The binder covered a surface of an NlpC/P60 family protein from Bacteroidota made up of two helices, several strands and their adjoining loops. It was a helical minibinder of 66 residues, and each trial compared a single change with the best design so far. All structures and binding changes described here were computed, not measured.

Target sequence: MKFYFMAGCLLFTTACSNIQEQNDTNDSATKTTLAAPLYDSIHDGLIQTNSVTPQQIVDYAETLIGIPYKYASANPQQGFDCSGFITYVFNHFNIEVPRSSVEFTNAYPEVPVDSAKEGDLILFTGTDSTEKAVGHMGIIVSNSNGSIVFIHSTSGKANGVTITPLNDYYKSRFVKIVSIFK

Starting binder sequence: MLELIKLYEKLEGNSEFIKEIRAEFKEALDYYLEKYKESGDFDGFSRDVDKAFREINERLKKKWSQ

The predicted pose of the binder on its target:
Amino acid sequence: MKFYFMAGCLLFTTACSNIQEQNDTNDSATKTTLAAPLYDSIHDGLIQTNSVTPQQIVDYAETLIGIPYKYASANPQQGFDCSGFITYVFNHFNIEVPRSSVEFTNAYPEVPVDSAKEGDLILFTGTDSTEKAVGHMGIIVSNSNGSIVFIHSTSGKANGVTITPLNDYYKSRFVKIVSIFK
Amino acid sequence: MLELIKLYEKLEGNSEFIKEIRAEFKEALDYYLEKYKESGDFDGFSRDVDKAFREINERLKKKWSQ
């Protein structure tokens, strides 16, 4: 059970906060995870892995507003980087997602901007707009006739988790929108 | 802050709590979307929404911690 000590050593603070120990008797006693009325298996008719709705994702993300930005962190007590915020939100609902923003690039189906809904993920380049790779991301909160707002953890003016309209700055960095819920 | 996260995690199985917090957040967001829809003041929008959400969180924490 030593897989959580990765030789990769890039960002030591990202995974160490939530090391899962092994195993096995703890799972038998976790009656609450299976008995919880909100927690369903992926077999209950949703495309998502746990019958979690996009509204639940956004509701939870919105409770995190004000948590500061922290490079390479997914720990709410210290702060979040952009993808660490996403990882923390989805992991709360037992949905596994990549840890780094670039890994989302081809992980899920792309959806058109016109069809984007709350809970979809919006991907951007980093601050160097000449670089094509994904380097920032957020969760769509609403899309009212093309007026998208998203929630994200940013090192910019808010320096933390905030809701931002898709303005010209972020449009210039836009890469794609992807949906976990399809 | 962390107190709201703990309250949410305690009460996320309570349908009345979830219905209320969702309605409060949506109402606040819709209000500021309308207020700012033609202004171009995106920084003002974000500041107002952040403040409103924090105020909602504190009010609901008081109500539901009883």

In the starting model, the binder's first helix lay along target residues Asp59, Tyr60, Thr63 and Leu64, reaching Pro76 and Gln77 at one end and His92 at the other. Its second helix faced the target's acidic Asp59 and Glu62. Its third crossed the target's Ile65 and the strand from Thr162 to Pro165, with Lys157 and Asn167 in the flanking loops.

In trial 1, variant I18H had far lower predicted affinity than the starting design and was set aside. Ile18, in the binder's second helix, had only grazed target Asp59, and the histidine variant could not be placed reliably on the target. So light a contact does not explain the loss; the isoleucine may instead have supported the binder's own fold.

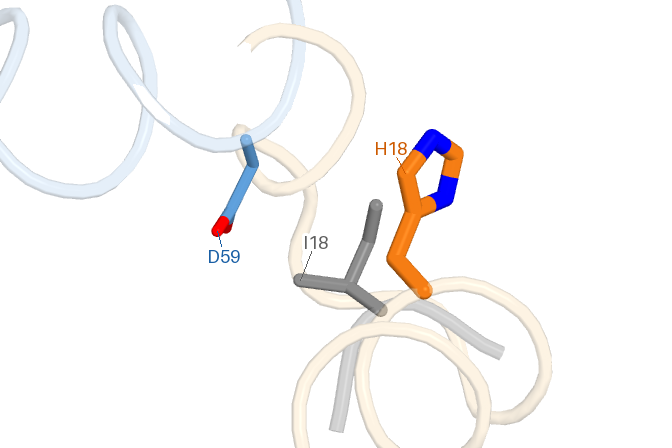
I18H near target Asp59, with the variant laid onto the earlier pose, the old side chain in gray, the new one in orange and the target residue in blue. The close-ups each come from a single predicted structure, whose polar contacts are dashed; a bond that most other predictions lack is treated as absent in the text.

Trial 2 made E12I, which was predicted to be strongly affinity-reducing. Glu12, in the binder's first helix, had formed a hydrogen bond with target His92, whereas the variant gave no dependable binding arrangement. An isoleucine side chain cannot form hydrogen bonds, which suggests that His92 needed a polar partner here. Glu12 was retained.

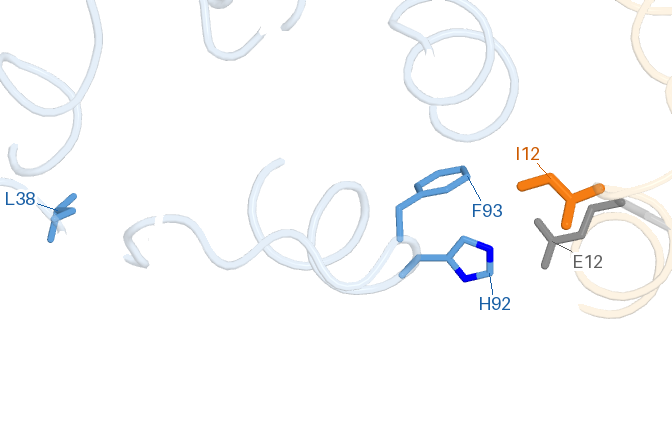
E12I with target Leu38, His92 and Phe93.

When the binder carried R22S in trial 3, its predicted affinity fell sharply. Arg22, in the second helix, had rested against target Asp59 and formed a salt bridge with it. With serine, the binder's placement became uncertain, plausibly because a short, neutral side chain could not reach that carboxylate. The starting design remained the best.

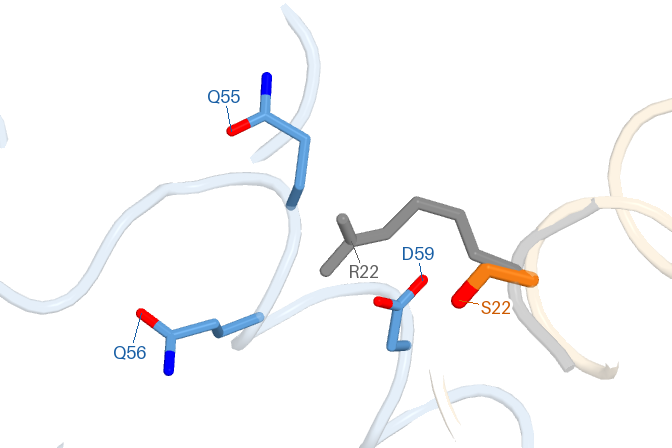
R22S laid onto the earlier pose, with target Gln55, Gln56 and Asp59.

For F53G in trial 4, predicted binding moved in neither direction. Phe53, in the binder's third helix, had lain against target Glu62, Ile65 and Ile163, while glycine only brushed Ile65. Binder Phe25 gained contact with Ile65 and may have partly compensated for the missing ring. The change was not carried forward.

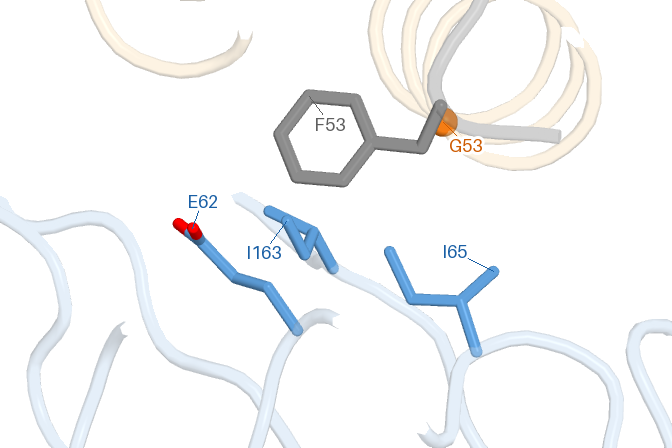
F53G with target Glu62, Ile65 and Ile163.

In trial 5, the D50N variant's computed affinity improved greatly over the starting design. Asp50, in the binder's third helix, had contacted target Ile65 and Thr162 and hydrogen-bonded to the latter. Asn50 kept that bond, settled against Ile163 and added a hydrogen bond to its backbone. An amide can donate hydrogen bonds and costs less to bury than a carboxylate, and either property could have helped.

Elsewhere, binder Ile5, Ile21 and Arg22 gained contact with target Pro76, Asp59 and Gln55, respectively. Binder Glu9 lost its hydrogen bond to target Tyr60, and binder Asp43 its salt bridge to target Lys157. The D50N variant became the best design so far.

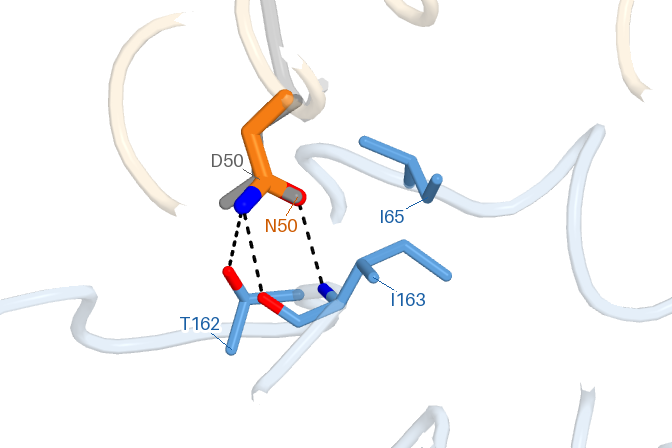
D50N with target Ile65, Thr162 and Ile163, the old binder laid onto the new pose.

In trial 6, variant E9L had much lower predicted affinity than the D50N design and was dropped. Glu9, in the binder's first helix, had leaned on target His92, while leucine made only glancing contact with Tyr60 and His92. Other contacts were lost too, including a salt bridge between binder Arg22 and target Glu118. A purely hydrocarbon side chain was probably a poor match for the polar groups of the two rings.

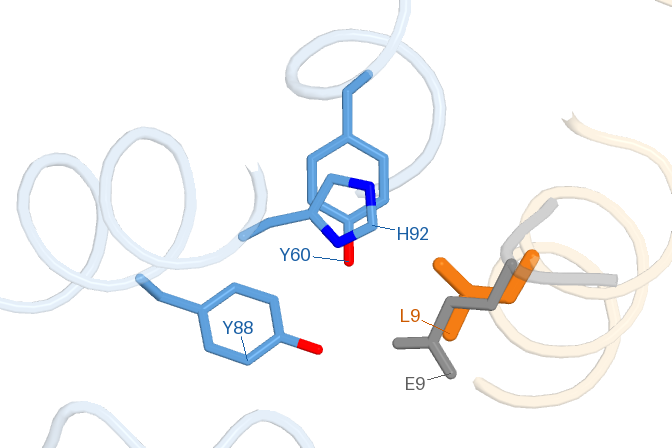
E9L with target Tyr60, Tyr88 and His92.

Trial 7 made S46A, which was predicted to be affinity-neutral. In the D50N design, Ser46 of the third helix only skimmed target Ile163, Thr164 and Pro165, and alanine similarly skimmed Ile163 and Pro165. The hydroxyl therefore seemed to contribute little in this setting. Ser46 stayed.

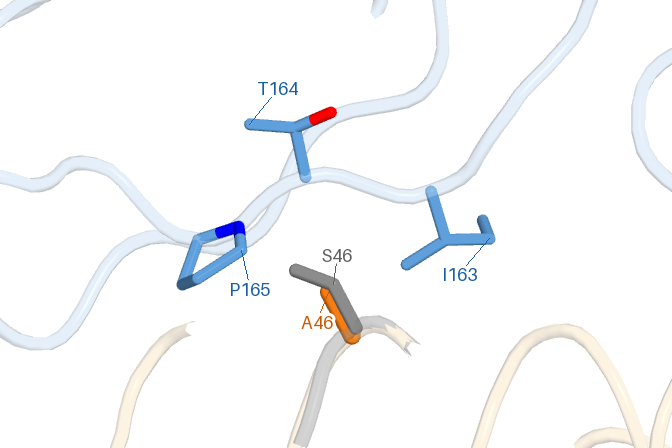
S46A with target Ile163, Thr164 and Pro165.

When the binder carried N57R in trial 8, its predicted affinity fell. Asn57, in the third helix, had hydrogen-bonded to the backbone of target Glu62 and touched Thr63. Arginine kept the Thr63 contact but bonded to the backbone of Ile65 instead. Binder Glu9 regained its bond to target Tyr60, while binder Ile5, Ile21 and Arg22 parted from target Pro76, Asp59 and Glu118, respectively. The longer side chain may have shifted the binder's seating, and it was not kept.

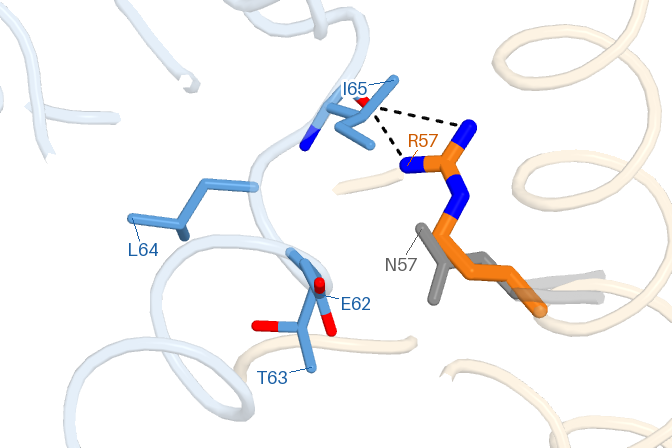
N57R with target Glu62, Thr63, Leu64 and Ile65.

For I5L in trial 9, the direction of predicted binding was downward. Ile5, in the binder's first helix, had sat against target Leu64 and Pro76. Leucine kept both and also reached Tyr60 and Tyr88, and binder Glu9 gained hydrogen bonds to those tyrosines, although binder Ile21 left target Asp59. These mostly added contacts do not account for the decline. Ile5 was retained.

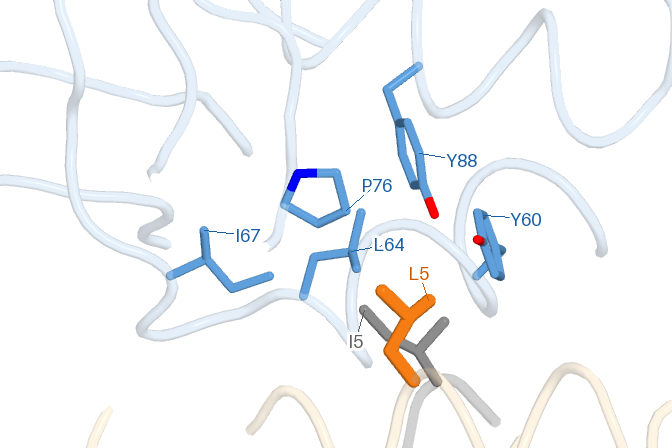
I5L with target Tyr60, Leu64, Ile67, Pro76 and Tyr88.

In trial 10, the Y8L variant's computed affinity declined steeply relative to the best design so far. Tyr8, in the binder's first helix, had spanned target Tyr60 and Thr63, but leucine reached only Thr63. Binder Leu4, Ile5 and Ile21 also lost their respective contacts with target Thr63, Leu64 and Asp59. The broad aromatic ring apparently helped seat the whole helix, and it stayed.

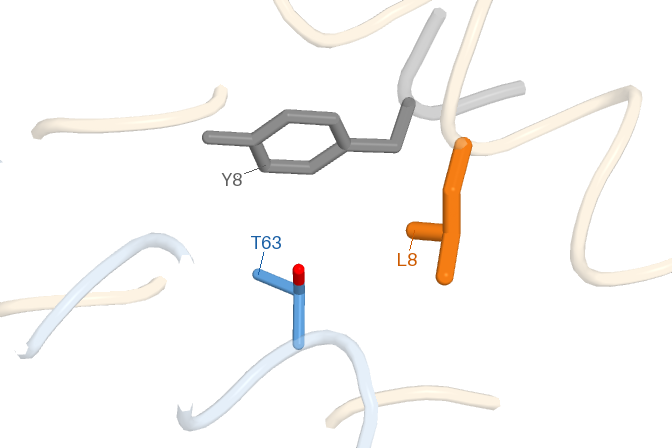
Y8L with target Thr63, the old binder laid onto the new pose.

In trial 11, variant E9V had lower predicted affinity than the best design so far and was discarded. Valine scarcely reached target His92, on which Glu9 had rested. Binder Arg22 also lost target Gln55 and Glu118, and binder Ile21 lost Asp59. Together with E9L, this suggested that the site preferred a long polar side chain to a branched hydrophobic one.

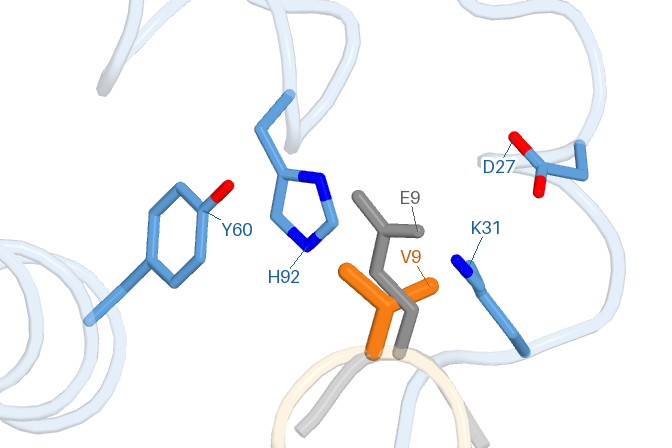
E9V with target Asp27, Lys31, Tyr60 and His92, the old binder laid onto the new pose.

Trial 12 made M1I, which was predicted to be markedly affinity-reducing. Met1, at the binder's amino terminus, had stretched along target loop residues Ile65, Gly66 and Ile67, whereas isoleucine held only Ile67. Flexible, unbranched methionine could probably follow the loop in a way that the shorter, branched residue could not. Met1 was kept.

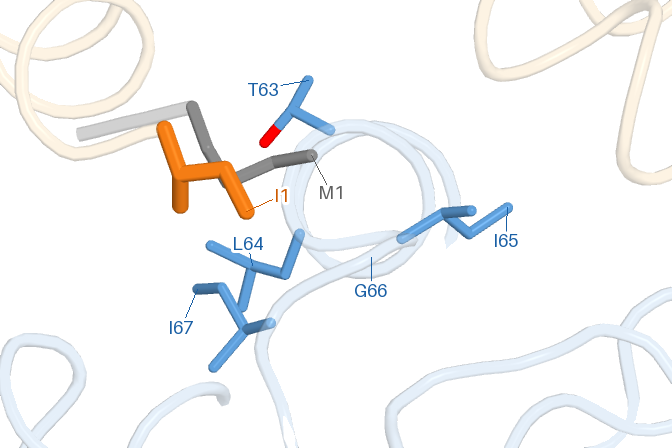
M1I with the target segment from Thr63 to Ile67.

When the binder carried R22Q in trial 13, its predicted affinity dropped sharply. In the D50N design, Arg22 had contacted target Gln55 and formed salt bridges with Asp59 and Glu118. Glutamine touched only Gln55, though binder Phe25 gained contact with target Thr63. Disengagement from the acidic residues was the likely cause, and the D50N design remained the best.

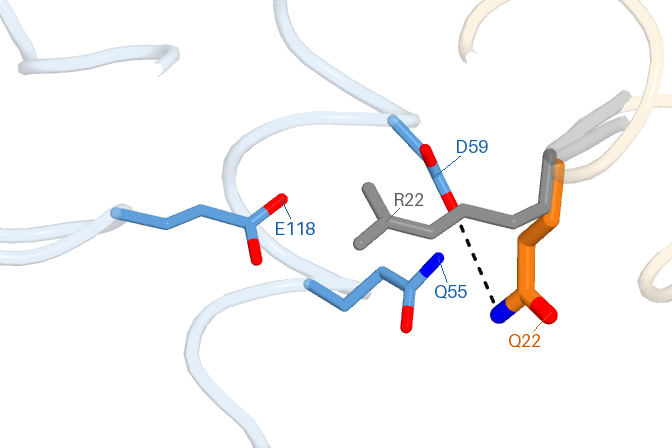
R22Q with target Gln55, Asp59 and Glu118.

For F25R in trial 14, the direction of predicted binding was upward. Phe25, in the binder's second helix, had simply lain against target Glu62. Arginine preserved that contact and added a salt bridge to Glu62, along with hydrogen bonds to Thr63 and the backbone of Asp59. A positively charged hydrogen-bond donor appeared to suit this acidic patch better than a nonpolar ring. Binder Tyr8 and Glu9 also engaged target Asp59 and Tyr60, respectively, while the losses included the bridge from binder Arg22 to target Glu118. F25R was carried forward with D50N.

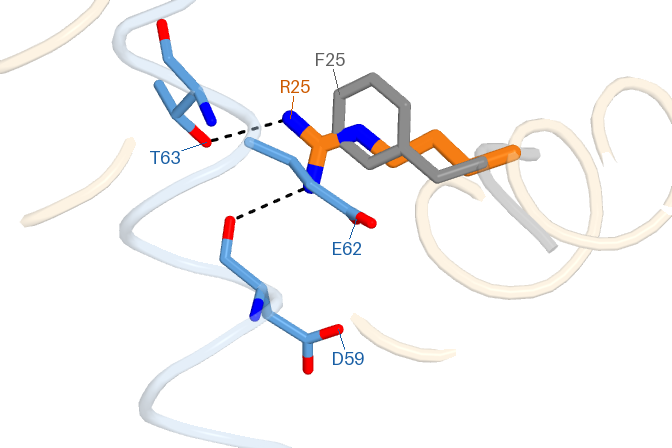
F25R with target Asp59, Glu62 and Thr63.

In trial 15, the K61I variant's computed affinity improved over the best design so far. Lys61, in the binder's third helix, had made no lasting contact with the target, and isoleucine only grazed target Thr63, too little to explain the gain. The effect may have been indirect: binder Met1 and Ile5 gained target Leu64 and Tyr60, respectively, and binder Asp43 recovered its salt bridge to Lys157, although binder Leu4 left Thr63 and Asn50 sat less closely against Ile163. K61I joined D50N and F25R.

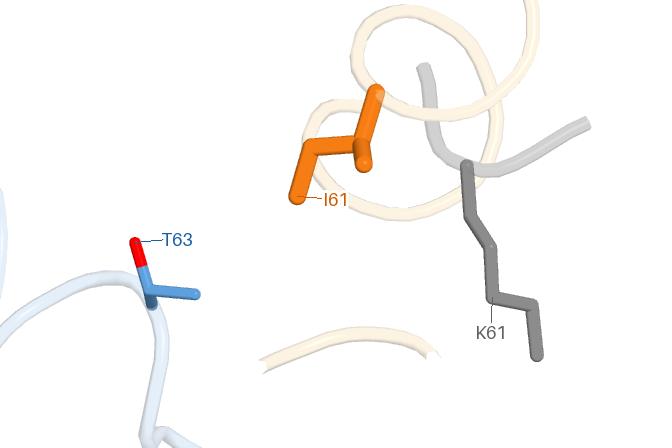
K61I with target Thr63.

In trial 16, variant N50S had predicted affinity similar to that of the best design so far. Binder Asn50 had contacted target Ile65 and Thr162, with hydrogen bonds to Thr162 and the Ile163 backbone. Serine kept only the bond to Thr162. The earlier benefit of D50N may thus have owed more to removing a negative charge than to adding the backbone bond. Asn50 was retained.

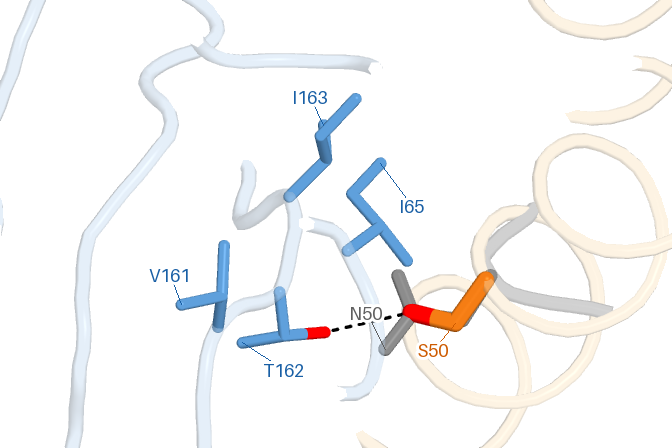
N50S with target Ile65, Val161, Thr162 and Ile163.

Trial 17 made R22H, which was predicted to be affinity-neutral. Histidine replaced the salt bridge to target Asp59 with a hydrogen bond and touched Gln55. Binder Phe45 and Asn50 gained contacts on the target's strands, while binder Ile5, Tyr8 and Asp43 lost some of theirs. A polar link to Asp59, which glutamine had lacked, seemed sufficient, though binder Arg25 was now present and may have made the charge at position 22 less important. Arg22 stayed.

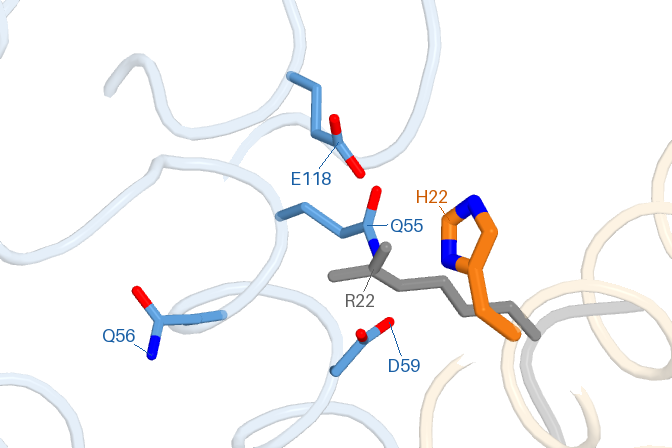
R22H with target Gln55, Gln56, Asp59 and Glu118.

The best design overall carried F25R, D50N and K61I. Its interface was modelled with confidence, and its predicted binding was far better than that of the starting design.

Final binder sequence: MLELIKLYEKLEGNSEFIKEIRAERKEALDYYLEKYKESGDFDGFSRDVNKAFREINERLIKKWSQ

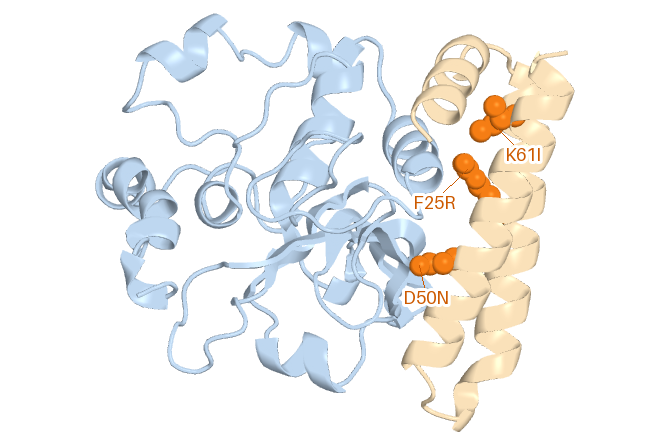
The final complex, with the target in pale blue, the binder in pale orange and the side chains changed by F25R, D50N and K61I as orange spheres.

Against this target, the predictions favored hydrogen-bond donors facing the acidic helix that bears Asp59 and Glu62. Arginine was preferred to phenylalanine at binder position 25. Position 22 called for a side chain that engaged Asp59: arginine did so, as did histidine alongside Arg25, whereas serine and glutamine fared poorly in earlier designs. Opposite target Thr162 and Ile163, position 50 was best served by a neutral polar residue, asparagine or serine.

Along the binder's first helix and terminus, the predictions favored a flexible methionine at position 1, isoleucine over leucine at 5, an aromatic tyrosine at 8, and glutamates at 9 and 12 near target Tyr60 and His92. In the third helix they preferred asparagine to arginine at 57 and, for unclear reasons, isoleucine to lysine at 61, while positions 46 and 53 each tolerated a smaller residue. The main features to avoid, on these predictions, were a negative charge at 50, branched hydrophobic residues at 9 or 12, shorter aliphatic replacements at 1 or 8, and histidine in place of Ile18, even though that residue hardly met the target.